Reading an antibody interface with a YlxR domain protein

The target, a YlxR domain-containing protein from Thermodesulfobacteriota, or possibly one domain of it: MPKKGHVPERTCIVCKRKMPKKDLLRFCIKENKIVLDKLQKEGGRGAYFCWGCLPKIKNLKVKRKLFHSLRIKNNEVEINYEEQ

The starting antibody Fv, with its heavy and light variable domains: VH: QVQLVESGGGVVRPGRSLRLSCAASGFISILSLMNWVRQAPGKGLEWVAYIPGIRGNKYYRDSVKGRFTISRDDSKNTLYLQMNSLRTEDTAVYYCARQAFYYGSDSEARPAMTVWGLGTTVTVSS VL: DIVMTQSPLSLSVTPGEPASISCRSSQSSPNGDIVNYVDWYLQKPGHSPQLLIYLVSNRFSGVPDRFSGSGSGTEYTLKISRVEAEDVGVYYCMQFLGILITFGQGTKLEIK

Backbone model:
Amino acid sequence: MPKKGHVPERTCIVCKRKMPKKDLLRFCIKENKIVLDKLQKEGGRGAYFCWGCLPKIKNLKVKRKLFHSLRIKNNEVEINYEEQ
Amino acid sequence: QVQLVESGGGVVRPGRSLRLSCAASGFISILSLMNWVRQAPGKGLEWVAYIPGIRGNKYYRDSVKGRFTISRDDSKNTLYLQMNSLRTEDTAVYYCARQAFYYGSDSEARPAMTVWGLGTTVTVSS
Amino acid sequence: DIVMTQSPLSLSVTPGEPASISCRSSQSSPNGDIVNYVDWYLQKPGHSPQLLIYLVSNRFSGVPDRFSGSGSGTEYTLKISRVEAEDVGVYYCMQFLGILITFGQGTKLEIK
Repeated sequence: MPKKGHVPERTCIVCKRKMPKKDLLRFCIKENKIVLDKLQKEGGRGAYFCWGCLPKIKNLKVKRKLFHSLRIKNNEVEINYEEQ
Repeated sequence: QVQLVESGGGVVRPGRSLRLSCAASGFISILSLMNWVRQAPGKGLEWVAYIPGIRGNKYYRDSVKGRFTISRDDSKNTLYLQMNSLRTEDTAVYYCARQAFYYGSDSEARPAMTVWGLGTTVTVSS
Repeated sequence: DIVMTQSPLSLSVTPGEPASISCRSSQSSPNGDIVNYVDWYLQKPGHSPQLLIYLVSNRFSGVPDRFSGSGSGTEYTLKISRVEAEDVGVYYCMQFLGILITFGQGTKLEIK
């Protein structure tokens, strides 16, 4: 639990800026797919994007960083950012 | 097709308050930002604030921090801008704009402000 | 804050002639070889802004191919290969790095 007044921070995988966790979009592995963790409550490893860098998720360099950060070795893993 | 309609503009004296509304037709995706962008008479566009569709922080340009509050009411599909302690330099046409990123299989979704309202005019004068 | 500086601020063009508008950012992208979030908007007289180009170089749906965008680092350019009368208005670049959004000052394009 964060302390009273403490704001958890994370780093955007693209621009490397540190900012409050809730300003970032979290992606994680679930059922062999990369998914948007809408509530930021999923376990396991996560990767974070700021809004300005989100469009870069389809860039090959960024996808490699994302796969490495999530420990994915198979580049056939699908990114699912559909709403549910 | 999403449409945005602003309302709530008017003429007020400095130090007063106004609340702007932006009614949206259609669904606003969690992977979007709803923006207020303003334009003073004869001047260029100026970003004011955004609020994400997904849970997250709201952000403001420095000159309006502490005076303006962006919010939304999902049950009414409406975006708001509460403007307190208005100054003459806040005089502008205020647009709302939807900045979509990705939402489902919509092939027209682009990471840009693709939908704009017609604007509502705020005049702050003595 | 990131400042976007447009040049020129005003431009008068004979129909059929090319036009070029530049936009310089006060900061480069942290990853210079990754596409920056730089868009171009047109505001025609009496209208709301409309999207032309997103992510530096992608034309939005319905935008004629005489419009093109390019750039990297701190320098971005919008080109119109043959200006038409319907192209009059004010052109704005816009950047979104991280959480900050800023517009350039605008470039007014007029027909001679």

Numbering runs sequentially along each chain, without an antibody numbering scheme. Antibody residues are marked heavy or light, and all others belong to the target.

The site centers on a helical stretch of the target bearing Trp51, Gly52, Leu54 and Pro55, where loops from both chains meet. The heavy chain also reaches Lys22, Asp23, Leu25, Leu36, Lys38, Tyr81 and Glu83 on the target, while the light chain extends to its Val14, Cys15, Arg17, Lys56 and Lys61. Every structure and outcome here is computed, with no measured affinity behind it. Each mutant is made from, and compared with, the best design so far, called the parent.

Problem. Up, down or flat: what does light N31L do to predicted binding?

Solution. Flat. In CDR-L1, light Asn31 hydrogen-bonds to the backbone of target Val14. Leucine cannot make that bond but rests against Val14 and Cys15, while heavy Asn57 and the backbone of heavy Asp106 gain hydrogen bonds to target Lys22 and Lys58, respectively. The exchange appears even, and the parent stays.

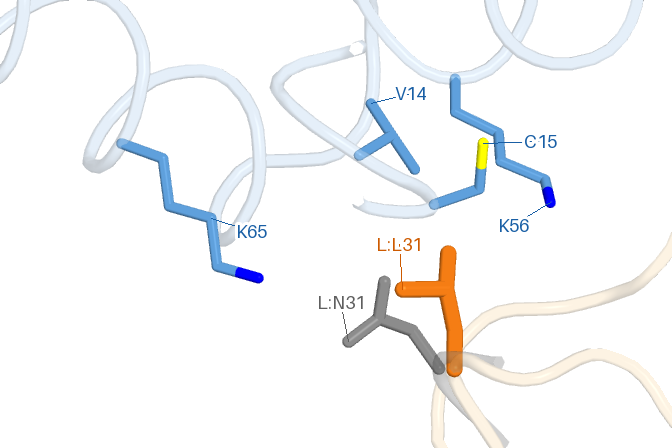
Light N31L near target Val14, Cys15, Lys56 and Lys65, with the old side chain gray, the new one orange and target residues blue. Here and below, any dashes link polar atoms that lie close in one sampled model; the text counts only contacts that most of the models share.

Problem. Is the heavy Y102Q mutant predicted to bind less well than the parent?

Solution. Yes, far less well. Heavy Tyr102, in CDR-H3, lies against target Tyr81, and with glutamine the complex has no reliable modelled arrangement. A polar amide may be a poor partner for that ring, though without a trustworthy structure the cause remains uncertain.

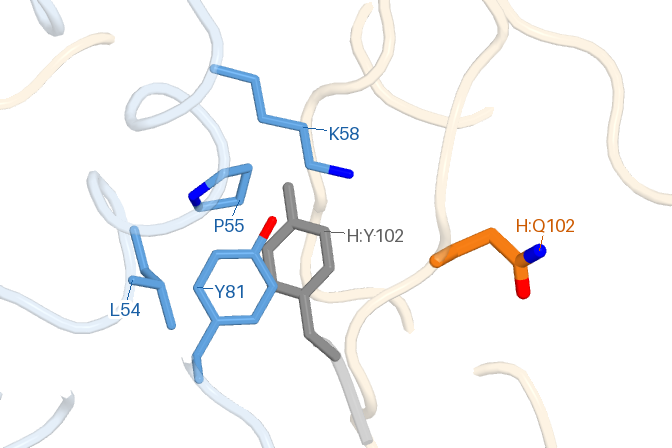
Heavy Y102Q laid onto the parent's pose, with target Leu54, Pro55, Lys58 and Tyr81.

Problem. Could you say whether, after light D33S, the antibody is expected to attach better than before?

Solution. No, about as before. Light Asp33 in CDR-L1 forms a salt bridge with target Lys61, whereas serine finds no lasting partner. Elsewhere, light Leu97 gains contact with target Arg17. The bridge may be worth little, as is common where water competes for the charges.

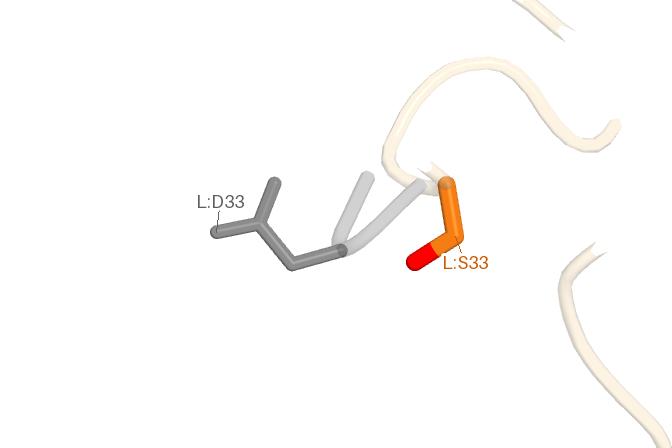
Light D33S, with the parent laid onto the new pose and no target residue near enough to draw.

Problem. Does heavy S29G send predicted binding up or down, or leave it flat?

Solution. Flat. Heavy Ser29 in CDR-H1 hydrogen-bonds to target Glu83, which glycine only grazes. The backbone of heavy Leu31 picks up a bond to that same glutamate, plausibly making up for the loss.

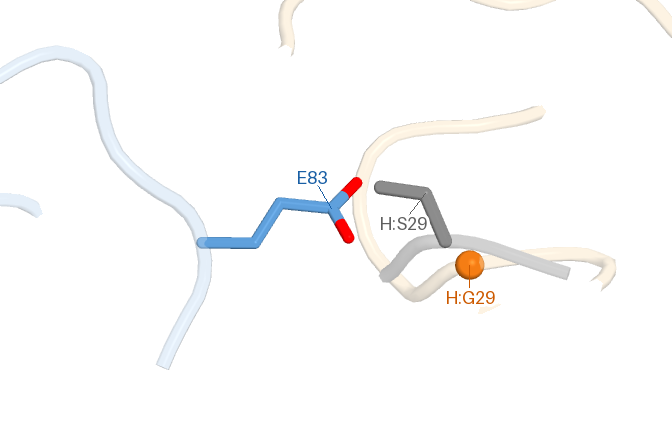
Heavy S29G beside target Glu83.

Problem. Does the light F96I mutant have weaker predicted binding than the parent?

Solution. Yes, much weaker. Light Phe96 in CDR-L3 covers target Trp51 and Gly52, and the mutant cannot be placed with confidence. A flat ring suits a tryptophan and the backbone that a glycine leaves exposed. The shorter, branched isoleucine probably cannot span that surface.

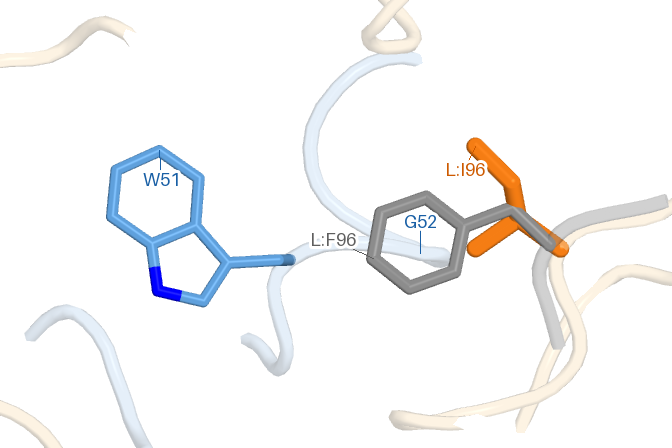
Light F96I laid onto the parent's pose, with target Trp51 and Gly52.

Problem. Would you say that light L55F makes the modelled antibody attach better?

Solution. No, it attaches less well. Light Leu55 in CDR-L2 sits against target Pro55, and phenylalanine leaves the binding geometry uncertain. Both side chains are hydrophobic, so the likelier trouble is the ring's size and rigidity.

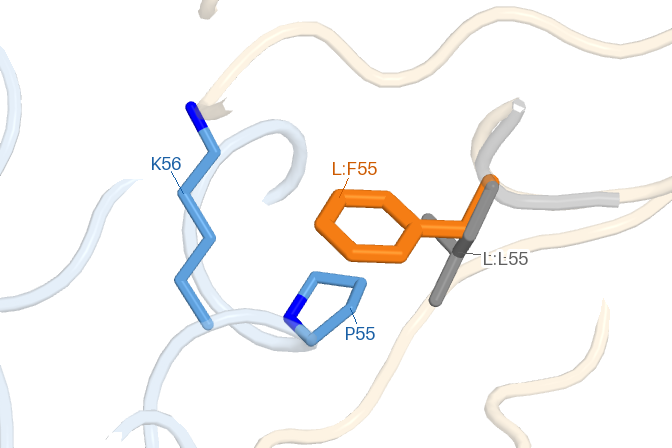
Light L55F laid onto the parent's pose, with target Pro55 and Lys56.

Problem. Up, down or flat: where does light L55Y take computed binding?

Solution. Far down. Again no dependable structure replaces the one with leucine against target Pro55. Together, the two mutants suggest little room for a ring here, and tyrosine's hydroxyl may add the cost of burying a polar group.

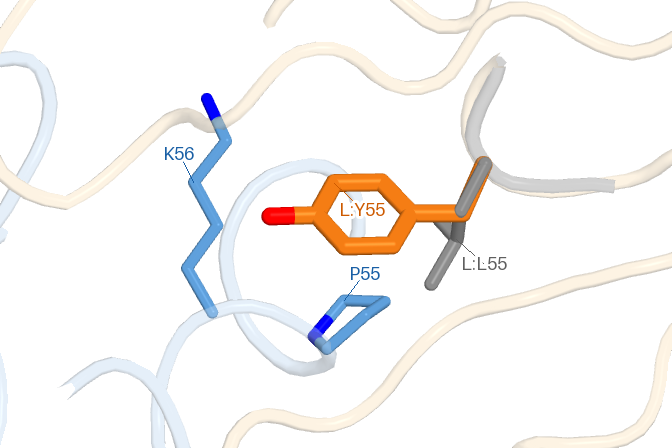
Light L55Y laid onto the parent's pose, with target Pro55 and Lys56.

Problem. Is heavy Y102K expected to bind less well than the parent?

Solution. No, about as well. Lysine only brushes target Tyr81, but neighboring heavy Tyr103 now lies against it, apparently taking over from heavy Tyr102. A ring at this position is therefore dispensable. The contacts do not explain why glutamine gets no similar rescue.

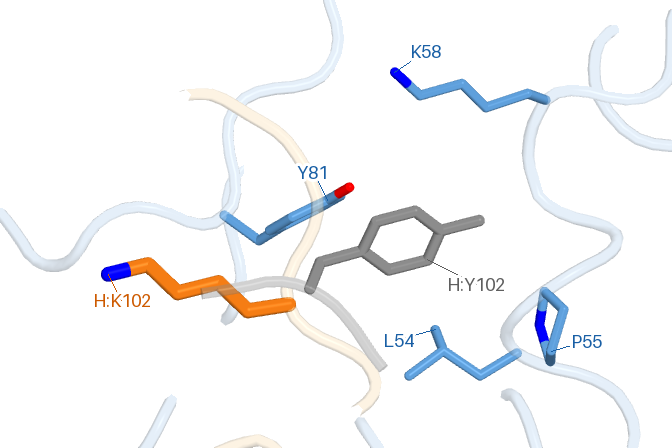
Heavy Y102K with target Leu54, Pro55, Lys58 and Tyr81.

Problem. Could you tell whether the antibody is predicted to attach better after light N31D?

Solution. No, about as before. The hydrogen bond from light Asn31 to the backbone of target Val14 gives way to a salt bridge with target Lys65. Amide, hydrocarbon and acid each find a partner here, and none stands out.

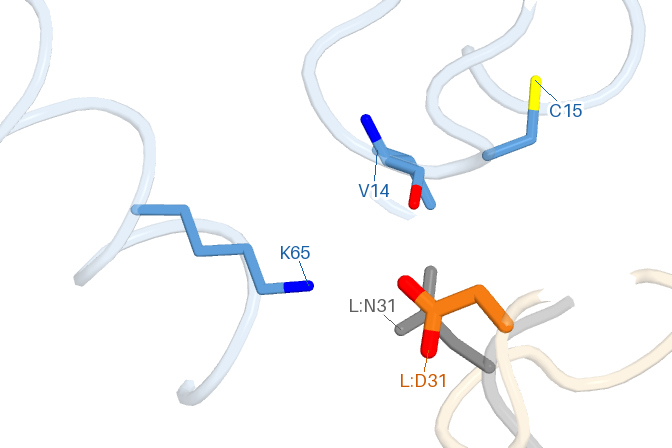
Light N31D with target Val14, Cys15 and Lys65.

Problem. Answer with up, down or flat: how does heavy L33Y affect predicted binding?

Solution. Down, by a wide margin. Heavy Leu33 in CDR-H1 is among the side chains enclosing target Trp51, and the tyrosine mutant yields no convincing complex. Its longer, stiffer side chain probably crowds a space that leucine already fills.

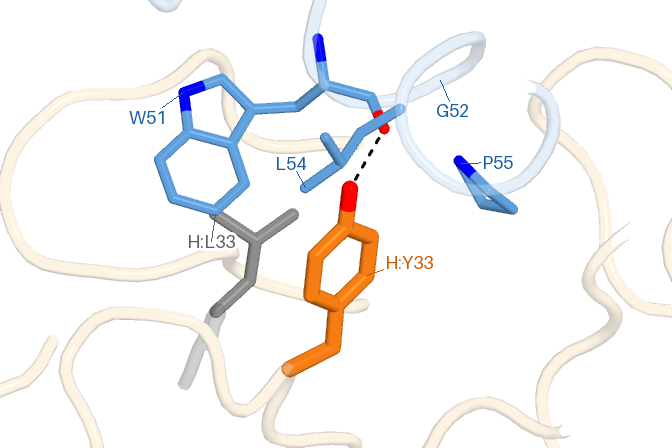
Heavy L33Y with target Trp51, Gly52, Leu54 and Pro55.

Problem. Is the heavy P52T mutant computed to bind less well than the parent?

Solution. No, it binds better in the prediction and becomes the new parent. Proline and threonine both touch target Trp51 from this CDR-H2 position, so the visible changes lie nearby. Heavy Arg55 gains hydrogen bonds to the target backbone at Lys22, Leu24 and Lys38. Meanwhile heavy Leu31 leaves target Leu25, and heavy Asn57 loses its packing against target Lys22 and its bond to Asp23. Removing proline's backbone constraint may let the loop position the arginine, outweighing those losses.

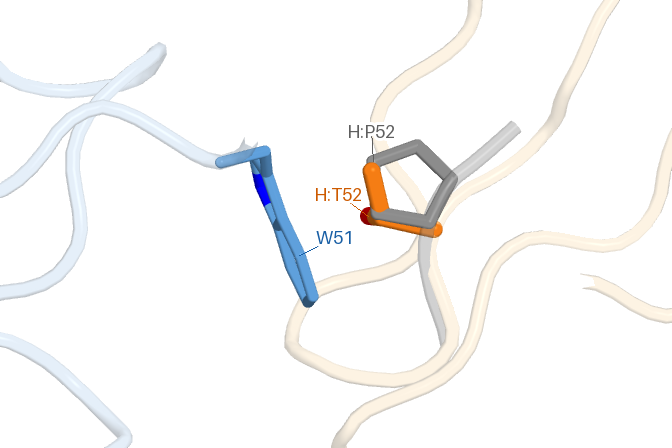
Heavy P52T beside target Trp51.

Problem. With heavy Thr52 carried forward, would you expect the modelled antibody to attach better after heavy F101W?

Solution. No, it attaches less well. Heavy Phe101 in CDR-H3 meets target Trp51, Leu54 and Pro55, and so does tryptophan. The contacts alone do not explain the decline, although the larger ring may fit less comfortably.

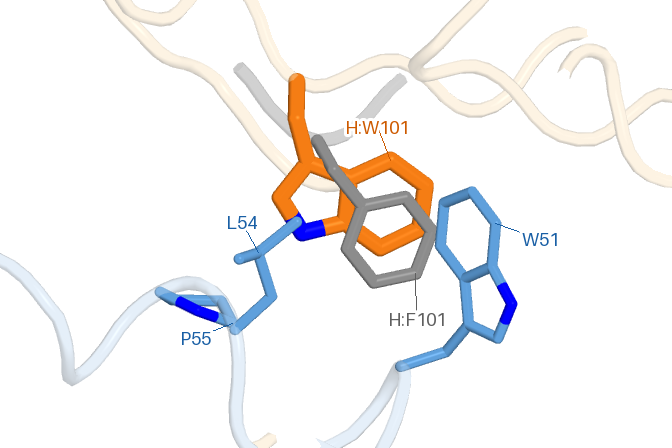
Heavy F101W with target Trp51, Leu54 and Pro55.

Problem. Is predicted binding up, down or flat with heavy D106K?

Solution. Flat. Neither aspartate nor lysine keeps a consistent hold on the target from this CDR-H3 position. Even against a lysine-rich target, reversing a charge seems to matter little when the side chain has no partner.

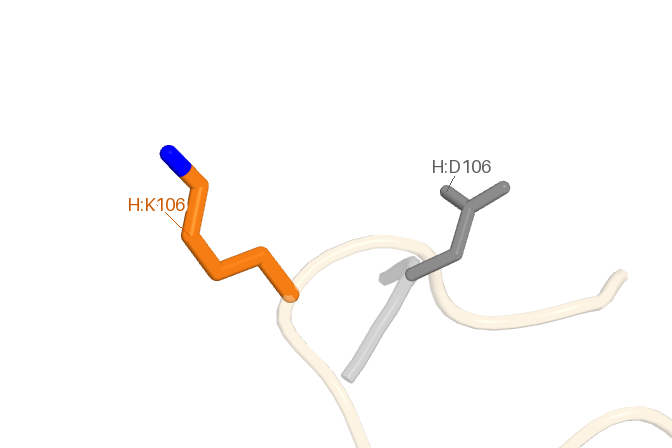
Heavy D106K, with the parent laid onto the new pose and no target residue near enough to draw.

Problem. Is the heavy N57Y mutant predicted to bind less well than the parent?

Solution. Yes, less well. In this parent, heavy Asn57 of CDR-H2 hydrogen-bonds to the backbone of target Lys22. Tyrosine leans on that residue without making the bond, which suggests that a well-placed small amide is worth more here than added bulk.

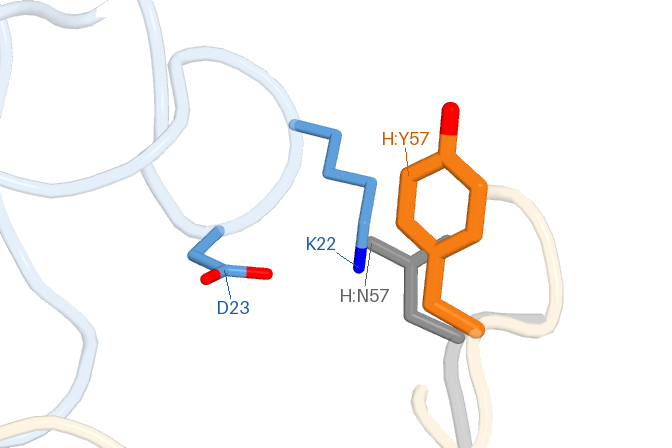
Heavy N57Y with target Lys22 and Asp23.

Problem. Could you say whether heavy R55H improves the computed attachment?

Solution. No, it weakens it. From CDR-H2, heavy Arg55 bonds to the target backbone at Lys22, Leu24 and Lys38 and lies along Gln40. Histidine keeps only the bond to Lys38. Arginine's long arm ends in a group able to donate hydrogen bonds in several directions, and histidine probably lacks the reach to do the same.

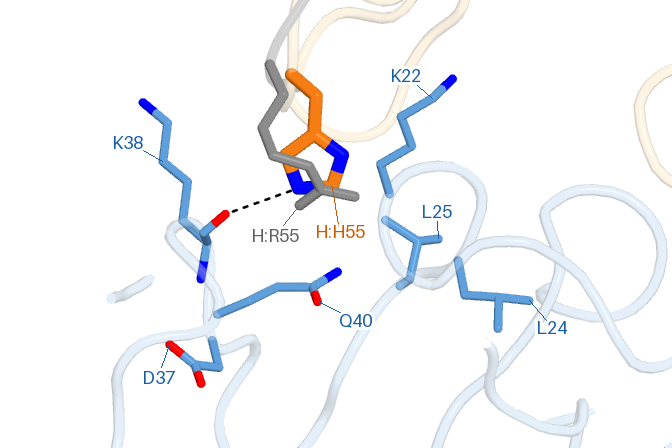
Heavy R55H with target Lys22, Leu24, Lys38 and Gln40 among the residues drawn.

Problem. Up, down or flat: how does modelled binding respond to heavy Y102W?

Solution. Flat. Heavy Tyr102 now touches target Lys58 and Tyr81, and tryptophan adds Leu54, Ile57 and Glu83. However, heavy Ile54 loses contact with target Leu25 and Trp51. A wider footprint in one loop may be paid for in another.

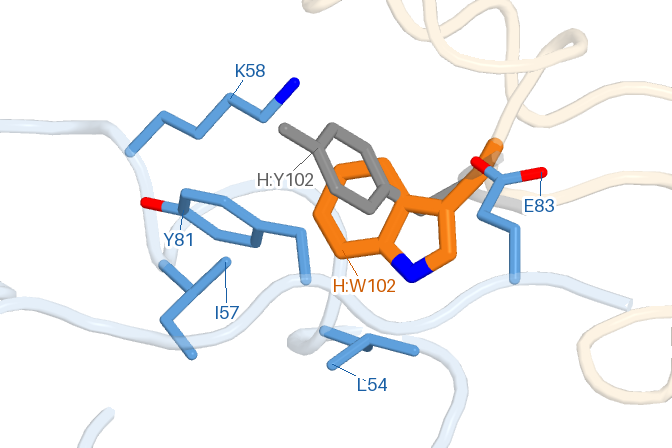
Heavy Y102W with target Leu54, Ile57, Lys58, Tyr81 and Glu83.

Problem. Does heavy I54L fall short of the parent in predicted binding?

Solution. No, it does about as well. In CDR-H2, leucine keeps isoleucine's contacts with target Leu25, Lys38 and Trp51, though both it and heavy Leu31 lose touch with target Leu36. This largely hydrophobic patch seems to accept either branching pattern. The parent keeps isoleucine.

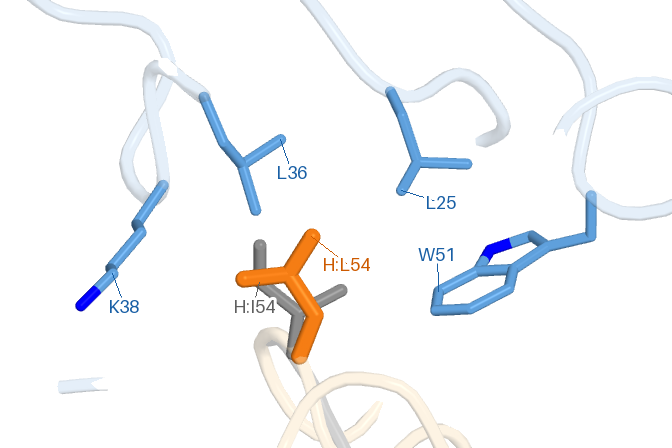
Heavy I54L with target Leu25, Leu36, Lys38 and Trp51.

Problem. Could you say whether, after heavy P111L, the antibody is expected to attach better than before?

Solution. Yes, it attaches better, and the mutation is kept. Heavy Pro111 in CDR-H3 touches target Pro55, while leucine reaches both Pro55 and Trp51. Around it, heavy Phe101 trades target Trp51 for Tyr81, the backbone of heavy Gly104 bonds to target Lys58, and heavy Ala109 meets target Pro55. Light Tyr37 and light Leu55 give up target Gly52 and Pro55, respectively. The gain may come from leucine's hydrophobic reach, from a loop freed to resettle, or from both.

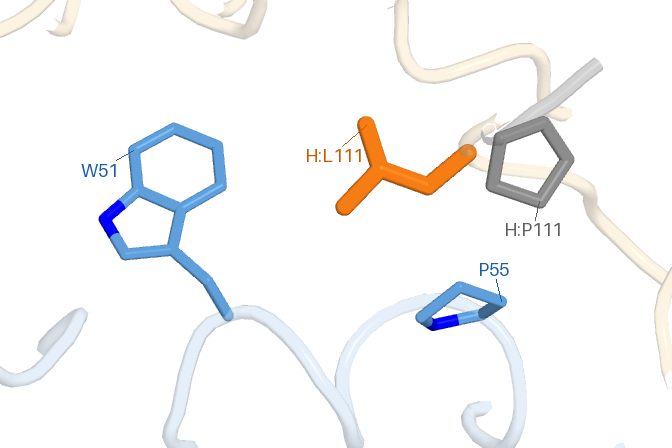
Heavy P111L with target Trp51 and Pro55.

The best design of the series carries heavy P52T and heavy P111L: VH: QVQLVESGGGVVRPGRSLRLSCAASGFISILSLMNWVRQAPGKGLEWVAYITGIRGNKYYRDSVKGRFTISRDDSKNTLYLQMNSLRTEDTAVYYCARQAFYYGSDSEARLAMTVWGLGTTVTVSS VL: DIVMTQSPLSLSVTPGEPASISCRSSQSSPNGDIVNYVDWYLQKPGHSPQLLIYLVSNRFSGVPDRFSGSGSGTEYTLKISRVEAEDVGVYYCMQFLGILITFGQGTKLEIK

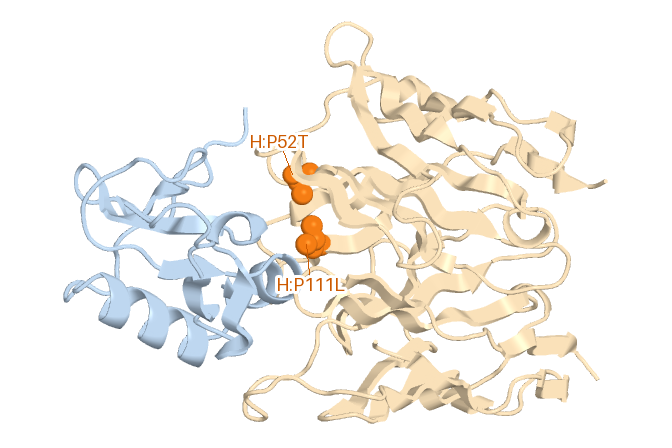
The whole final complex, with the target pale blue, the antibody pale orange and side chains that differ from the start as orange spheres.

Its predicted binding is far better than that of the starting antibody, and its interface is modelled with confidence. What, then, does this target want from a binder?

The predictions favor a closely fitted hydrophobic surround for target Trp51, Gly52, Leu54 and Pro55. That means leucine at heavy 33 and heavy 111, and phenylalanine at light 96 and heavy 101. Nearby, leucine suits light 55, which ends up against target Lys56, and either isoleucine or leucine serves at heavy 54. Beside this core, the predictions favor hydrogen bonds to the target backbone, from a long arginine at heavy 55 and a compact asparagine at heavy 57, with threonine preferred over proline at heavy 52.

They disfavor larger rings at heavy 33, heavy 57, heavy 101 and light 55, as well as isoleucine at light 96 and histidine at heavy 55. Heavy 102 accepts tyrosine, tryptophan or lysine, but glutamine is best avoided. Heavy 29, heavy 106, light 31 and light 33 tolerate the mutations tried without benefiting, so predicted binding depends more on fit around the central helix and on bonds to the target backbone than on charges at the rim.